The target is an enamine/imine deaminase.

Target sequence: MAIEHLPVDEASPLQTVHIIGQIASTTIGAGVGAQTIEILDRIDALLSDAGTDRSELVQANIWLRDLKAFGEMNTVWERWVTPGATPRRTTFEDCDLPRLCDIRVDVIAWRKTQGFEPT

Starting nanobody (VHH) binder, with both chains numbered sequentially rather than by an antibody scheme: EVQLLESGGGEVQPGGSLRLSCAASGFTLSSDEMSWYRQAPGKQREWVSVINPQGKTGYAESVKGRFTISRDNAKNTLYLQMSSLRAEDTAVYYCARYGTSPGRKPHYSWGQGTLVTVKP

Predicted starting complex, target first:
Amino acid sequence: MAIEHLPVDEASPLQTVHIIGQIASTTIGAGVGAQTIEILDRIDALLSDAGTDRSELVQANIWLRDLKAFGEMNTVWERWVTPGATPRRTTFEDCDLPRLCDIRVDVIAWRKTQGFEPT
Amino acid sequence: EVQLLESGGGEVQPGGSLRLSCAASGFTLSSDEMSWYRQAPGKQREWVSVINPQGKTGYAESVKGRFTISRDNAKNTLYLQMSSLRAEDTAVYYCARYGTSPGRKPHYSWGQGTLVTVKP
């Protein structure tokens, strides 16, 4: 009987990475565009620390204090996401965000299970 | 296959009204975030209005109080009721969907647009 080996990548399950509750700290009070830029930069760093990146995003939930800011938020978002690999997104209104906070973002991304080698 | 087909554009006098329609196929319209955009000659495409899956709506300041986004889930159709139209509302209007496609490649899907001309 011939010995067959599955590729290591095929046997490696995926995990989800959850980055929750991201709000601006340095740009609070500076409007939704600036706050979105800060939050997405922080999400990039958190994804990298978790061993993944924005091209692996599967879901984003965005809360805006007022949906009138949707266009400004979306302009920043579209420039940031990876073409062809953007997540599913839902934008909500939440007038109870912290004072001067205009946006909050949660994301979920795939990552290969840690501890499977080689890669 | 996802399709978005806009209609209802035309020529109108200032102060007039139009209702734009966007017939959707290939997905359930109420499951996705849906928007209207417009592009005037020589300008960048700008956001006009959004409706999210929960039915909450948002408007650009330039159209708030004059335009109403809505949908008819039974007909899988998005609407933009425009009233008190002004010359600066002249543009091609696009229906847009931000949702998932099969796999992990969600993109905005756009219709072909419908022209609204408000005579000066």

Every structure and outcome here is a computed prediction, not a laboratory measurement.

Problem: What do the binder edits T57D in CDR2 and R104I and Y108T in CDR3 do to the starting design?

Solution: Predicted binding is essentially unchanged, so the starting design remains the parent, the best design so far. I104 gives up a salt bridge with target E56, while T108 hydrogen-bonds to target E78, where tyrosine had packed. Position 57 only grazes target L67 either way. These changes may offset one another, or each may matter little.

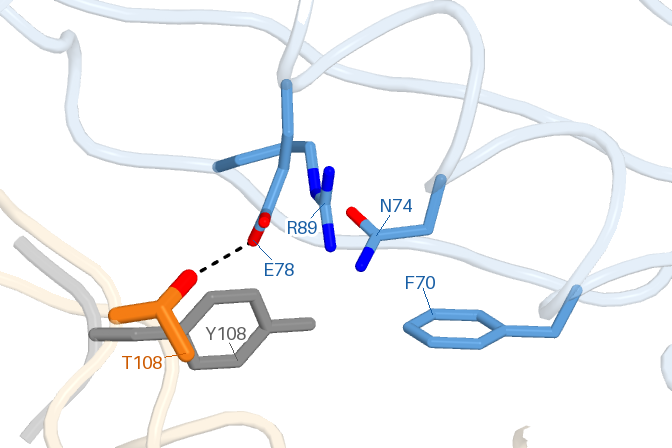
Y108T near target F70, N74, E78 and R89, with the old side chain gray, the new one orange and target residues blue. In every panel, a dashed line is a polar contact in that particular model; only those that persist from model to model count as bonds in the text.

Problem: How does a candidate with G58N in CDR2 and P106E and H107L in CDR3 fare?

Solution: It is expected to be a weaker binder and is set aside. Binder P106 lay against target T86 and P87, with a backbone hydrogen bond to T86, whereas glutamate finds no lasting partner. N58 hydrogen-bonds to the backbone of target L67 and K68, and L107 meets target T86, but binder W47 loses its packing against target K68. The losses appear to outweigh the gains.

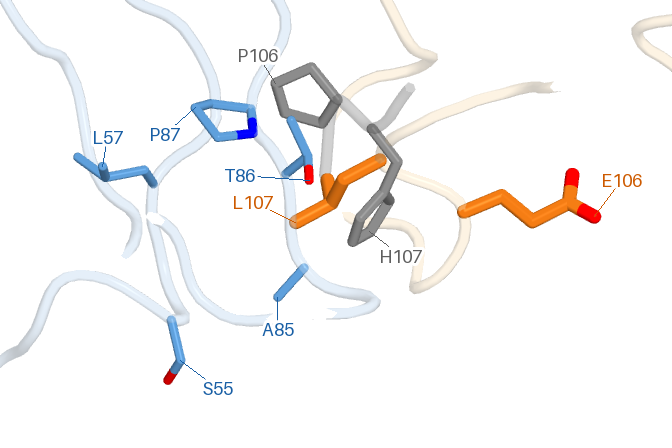
H107L and P106E near target A85, T86 and P87, with the old binder overlaid on the new pose.

Problem: What follows from T100S, K105G and P106N, all in CDR3?

Solution: Predicted binding is improved, and this candidate becomes the parent. S100 still lies against target R88 and adds a hydrogen bond to its backbone. G105 and N106 only brush target G84 and T86, giving up closer contacts. A smaller residue at 100 and a more flexible loop may help CDR3 settle, though no edit is tested alone.

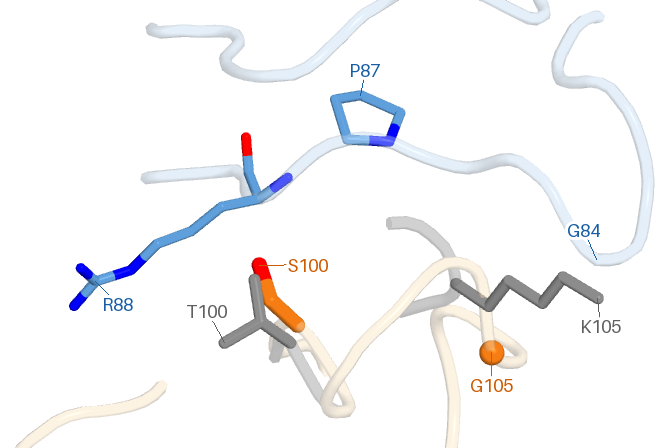
K105G and T100S beside target G84, P87 and R88.

Problem: What happens with L29V in CDR1 and P102R and N106A in CDR3?

Solution: The result is expected to be a stronger binder, and all three edits carry forward. R102 hydrogen-bonds to the backbone of target S55, where proline had no stable contact. Neither V29 nor A106 holds the target, but binder S100 now packs against target P87, and binder S101 meets target G84 and pairs with the backbone of target T86. The benefit may come from reseating the loop.

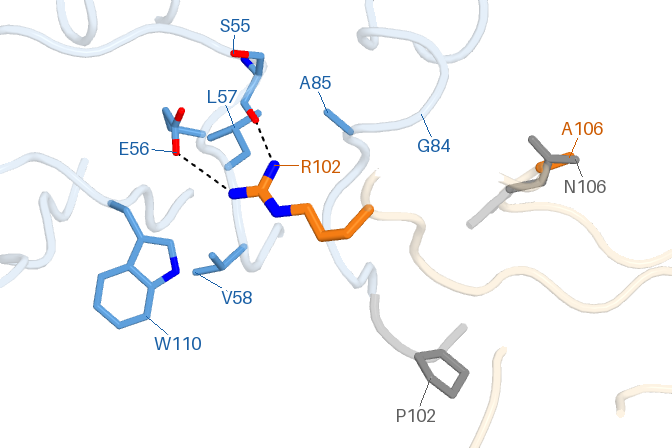
P102R and N106A near target S55, E56, G84 and A85, with the old binder overlaid on the new pose.

Problem: How does the parent respond to E33V in CDR1 and Y98A in CDR3?

Solution: Predicted binding is sharply reduced, so the parent stays. Binder E33 had packed against target F70, formed a salt bridge with target R89 and hydrogen-bonded to target T91. Binder Y98 had hydrogen-bonded to target W77 and rested on target R89. Valine and alanine lack the charge, polar groups and reach for these roles, which may be why the candidate cannot be placed reliably on the target.

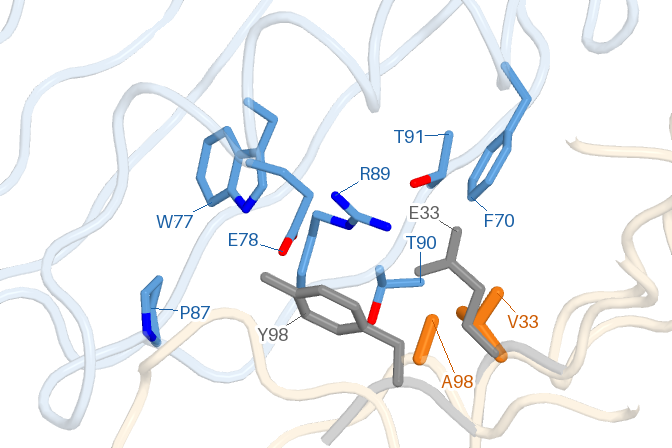
E33V and Y98A overlaid on the parent's pose, near target F70, W77, R89 and T91.

Problem: What is the effect of D32Y in CDR1 together with R102P in CDR3?

Solution: This candidate is expected to be a much weaker binder and is dropped. Tyrosine removes the salt bridge between binder D32 and target R88, and proline removes the hydrogen bond to target S55. Binder S100 and S101 also lose packing around target G84, P87 and R88. Losing these polar links plausibly loosens CDR3, although each edit's share is unknown.

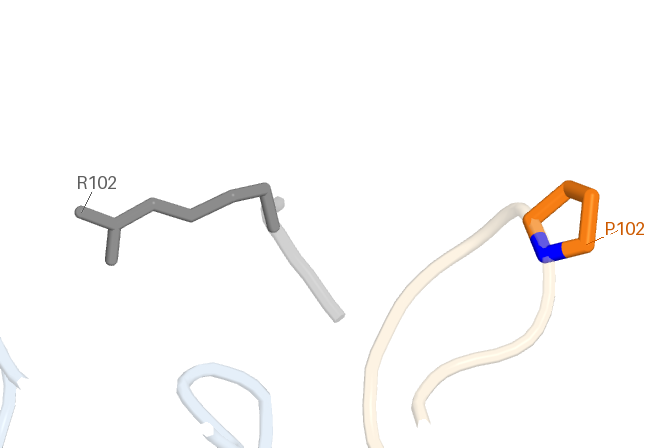
R102P with the old binder overlaid on the new pose and no target residue near enough to draw.

Problem: Where do the CDR3 edits G99L and S101L lead?

Solution: They greatly reduce predicted binding, and neither is kept. Binder S101 had hydrogen-bonded to target T86 through both backbone and side chain, and had packed against target G84. L101 merely skims these residues, and L99 makes no firm contact. Leucine has no hydroxyl and may be too bulky for such a close approach to this target loop.

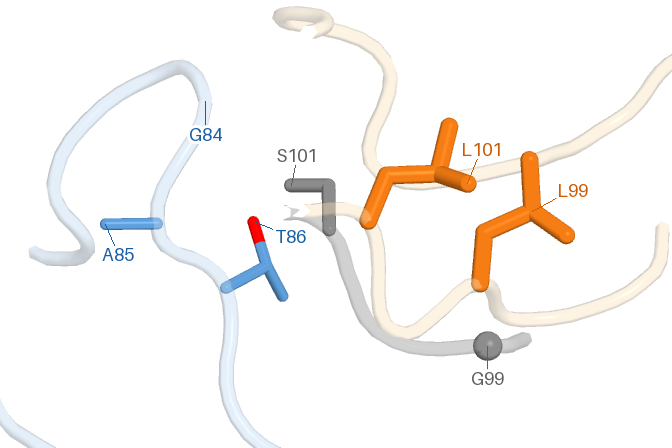
S101L and G99L beside target G84, A85 and T86.

Problem: What comes of N52L and T57L in CDR2?

Solution: A stronger binder is expected, and it becomes the parent. N52 had hydrogen-bonded to the backbone of target T91, while L52 packs against target L67, T91 and F92, a largely nonpolar patch that should suit leucine. The pose shifts, and binder Q54 takes over the backbone bond, though binder S100 and S101 lose some contacts. Position 57 still only grazes target L67, making L52 the likelier contributor.

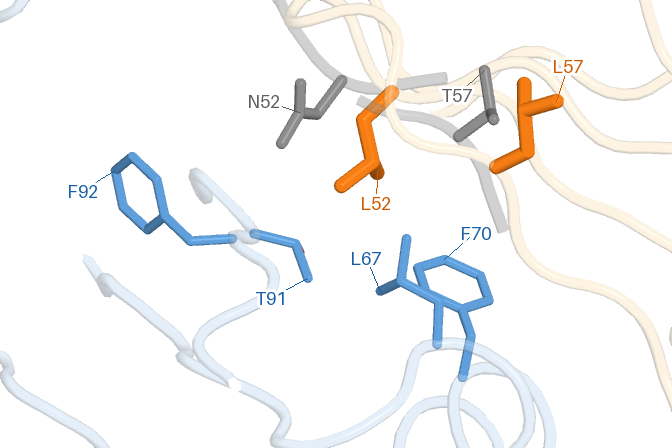
N52L and T57L with target L67, F70, T91 and F92.

Problem: How do S31L and D32I in CDR1, with Q54I in CDR2, compare with the parent?

Solution: Predicted binding is reduced, and the edits are discarded. Isoleucine's side chain cannot replace the hydrogen bond from binder Q54 to the backbone of target T91. Positions 31 and 32 have no lasting contact in either this parent or the candidate. The shifted pose gains a salt bridge between binder K56 and target E93, apparently too little to compensate.

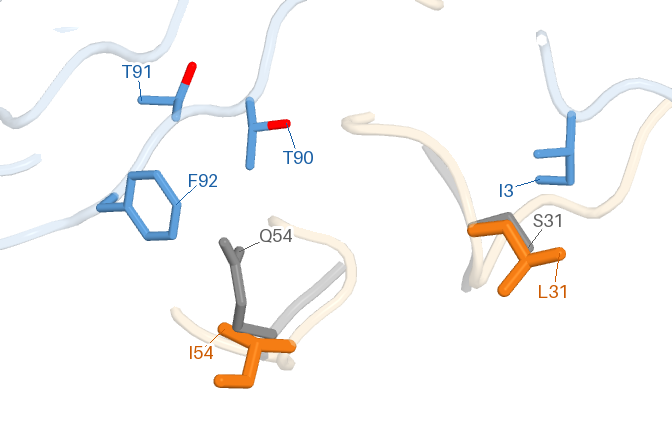
Q54I and S31L with target I3, T90, T91 and F92.

Problem: What do S31R in CDR1 and A106S in CDR3 change?

Solution: They improve predicted binding and pass into the parent. S106 retains alanine's backbone hydrogen bonds to target T86 and P87, and adds packing against target R88 and a hydrogen bond to the backbone of target R89. Serine offers a hydroxyl with little extra bulk. It probably explains the gain, since position 31 stays out of steady contact, though an indirect effect of R31 is possible.

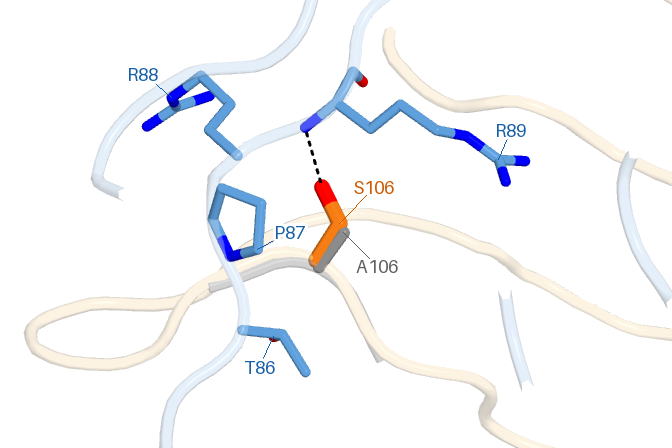
A106S alongside target T86, P87, R88 and R89.

Problem: How does a candidate carrying E33F in CDR1, K56N in CDR2 and S106Y in CDR3 perform?

Solution: It is expected to be a far weaker binder, so the parent stands. No reliable pose emerges, leaving only the old contacts to reason from. Phenylalanine cannot reproduce E33's salt bridge with target R89 or its hydrogen bonds to target T91, and tyrosine may not fit where S106 sat. Binder K56 had only marginal contacts and seems a less likely cause.

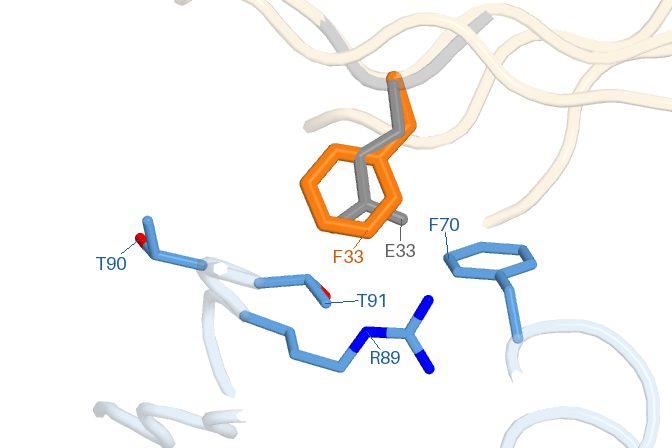
E33F overlaid on the parent's pose, near target F70, R89, T90 and T91.

Problem: What results from pairing L57G in CDR2 with G105P in CDR3?

Solution: Predicted binding is reduced, and the pair is not retained. Both positions touch the target only lightly, before and after. However, the pose shifts, breaking hydrogen bonds from binder E33 to the backbone of target T91, binder Y98 to target E78 and binder S106 to target T86. Proline may forbid a loop shape that glycine allows.

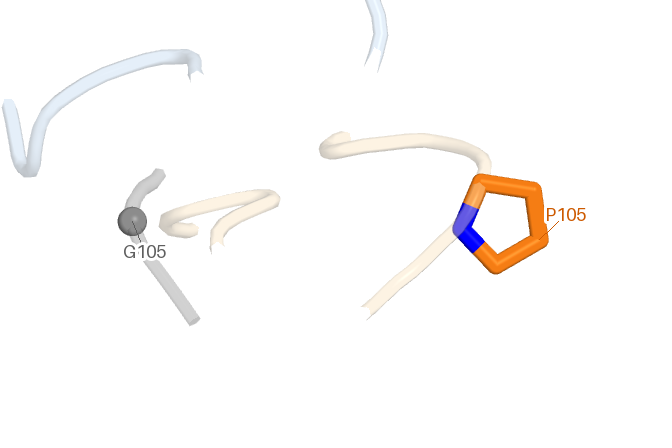
G105P with the old binder overlaid on the new pose and no target residue within drawing range.

Problem: What happens when CDR2 takes L52G and Q54H?

Solution: A much weaker binder is expected, and the parent is kept. Glycine removes the side chain that lay against target L67, T91 and F92, while histidine may not reproduce glutamine's bond to the backbone of target T91. This reading is tentative because the candidate has no dependable modelled pose.

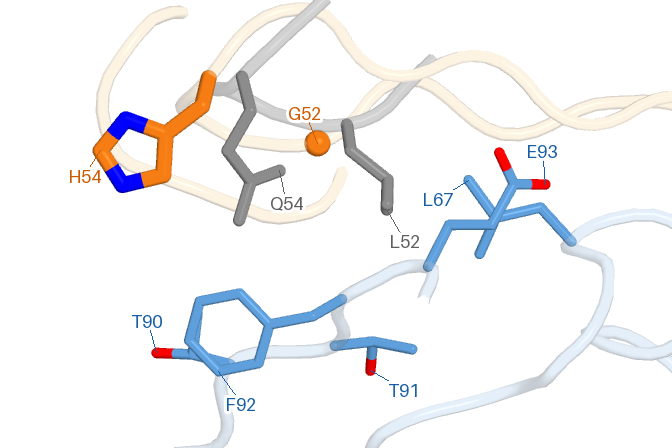
L52G and Q54H near target L67, T91, F92 and E93.

Problem: How do S35G in CDR1 and Y98L and G105M in CDR3 affect the design?

Solution: Predicted binding is reduced, so none carries forward. L98 packs against target F70 but lacks tyrosine's hydrogen bonds to target W77 and E78, and G35 loses a faint contact with target F70. In the shifted pose, M105 pairs with the backbone of target T86, while binder S106 loses its bond to that residue and binder L52 leaves target F92. New backbone bonds apparently do not repay these losses.

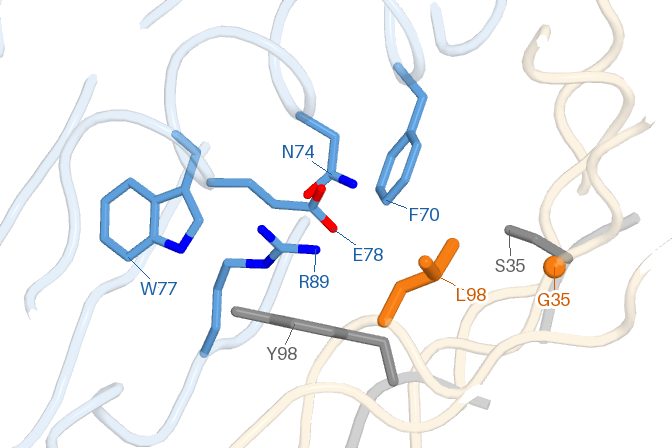
Y98L and S35G among target F70, W77, E78 and R89.

Problem: What is the outcome of L57T in CDR2 with G105E and S106P in CDR3?

Solution: The candidate is expected to be a weaker binder and does not replace the parent. Proline loses all of S106's contacts along target T86 to R89, plausibly because it has neither a hydroxyl nor a backbone NH. T57 and E105 make only glancing contacts. The pose also shifts, and binder Y98 loses its bond to target E78.

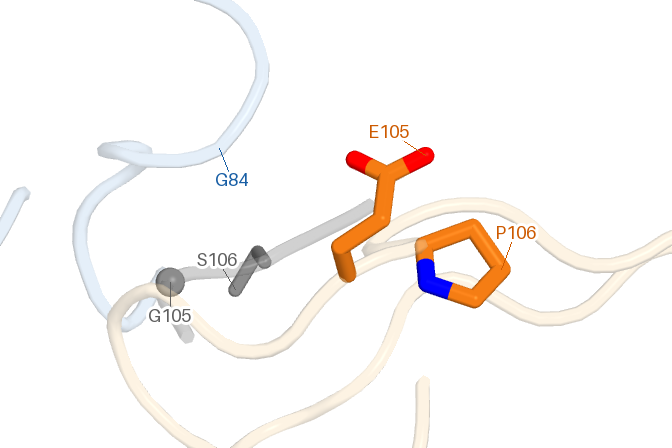
S106P and G105E near target G84, with the old binder overlaid on the new pose.

Problem: What do G58A in CDR2 and S100R in CDR3 do?

Solution: Predicted binding is greatly reduced, and both edits are dropped. Binder S100 had hydrogen-bonded to target R88, whereas R100 presses a positive charge against it. Repulsion is a likely cause, and binder L52, Y98 and S106 lose contacts too. New packing of A58 against target L67 does not rescue the combination.

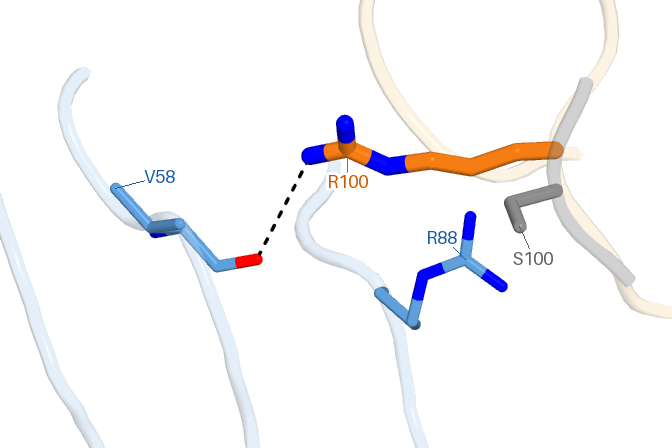
S100R beside target V58 and R88.

The best design overall carries L29V, S31R, N52L, T57L, T100S, P102R, K105G and P106S. It is expected to be a much stronger binder than the starting design, and its interface is modelled with confidence.

Final sequence: EVQLLESGGGEVQPGGSLRLSCAASGFTVSRDEMSWYRQAPGKQREWVSVILPQGKLGYAESVKGRFTISRDNAKNTLYLQMSSLRAEDTAVYYCARYGSSRGRGSHYSWGQGTLVTVKP

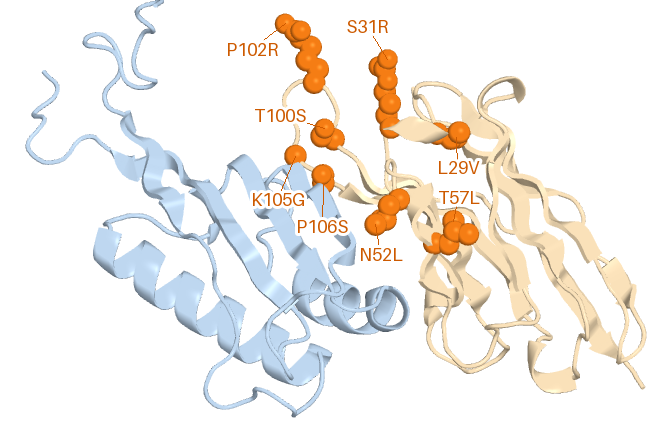
The whole final complex, with the target pale blue, the binder pale orange and side chains that differ from the start as orange spheres.

The predictions favor a binder centered on glutamate at 33, facing target F70, R89 and T91, and tyrosine at 98, reaching target W77, E78 and R89. In CDR2 they favor a nonpolar leucine at 52 against target L67 and F92, with glutamine at 54 bonding to the target backbone. Binder Y37, W47, V50, E61 and Y108 line the target helix spanning K68 to E78, although only Y108 is varied, in a candidate with little predicted change.

In CDR3, the predictions favor small residues: serine at 100 and 106 for hydrogen bonds along target T86 to R89, and glycine at 105, probably for flexibility. They disfavor positive charge at 100, bulk at 99 and 101, proline at 105 or 106, nonpolar replacements at 33, 54 or 98, and loss of the side chain at 52. Because every candidate combines edits, these preferences for individual positions remain inferences.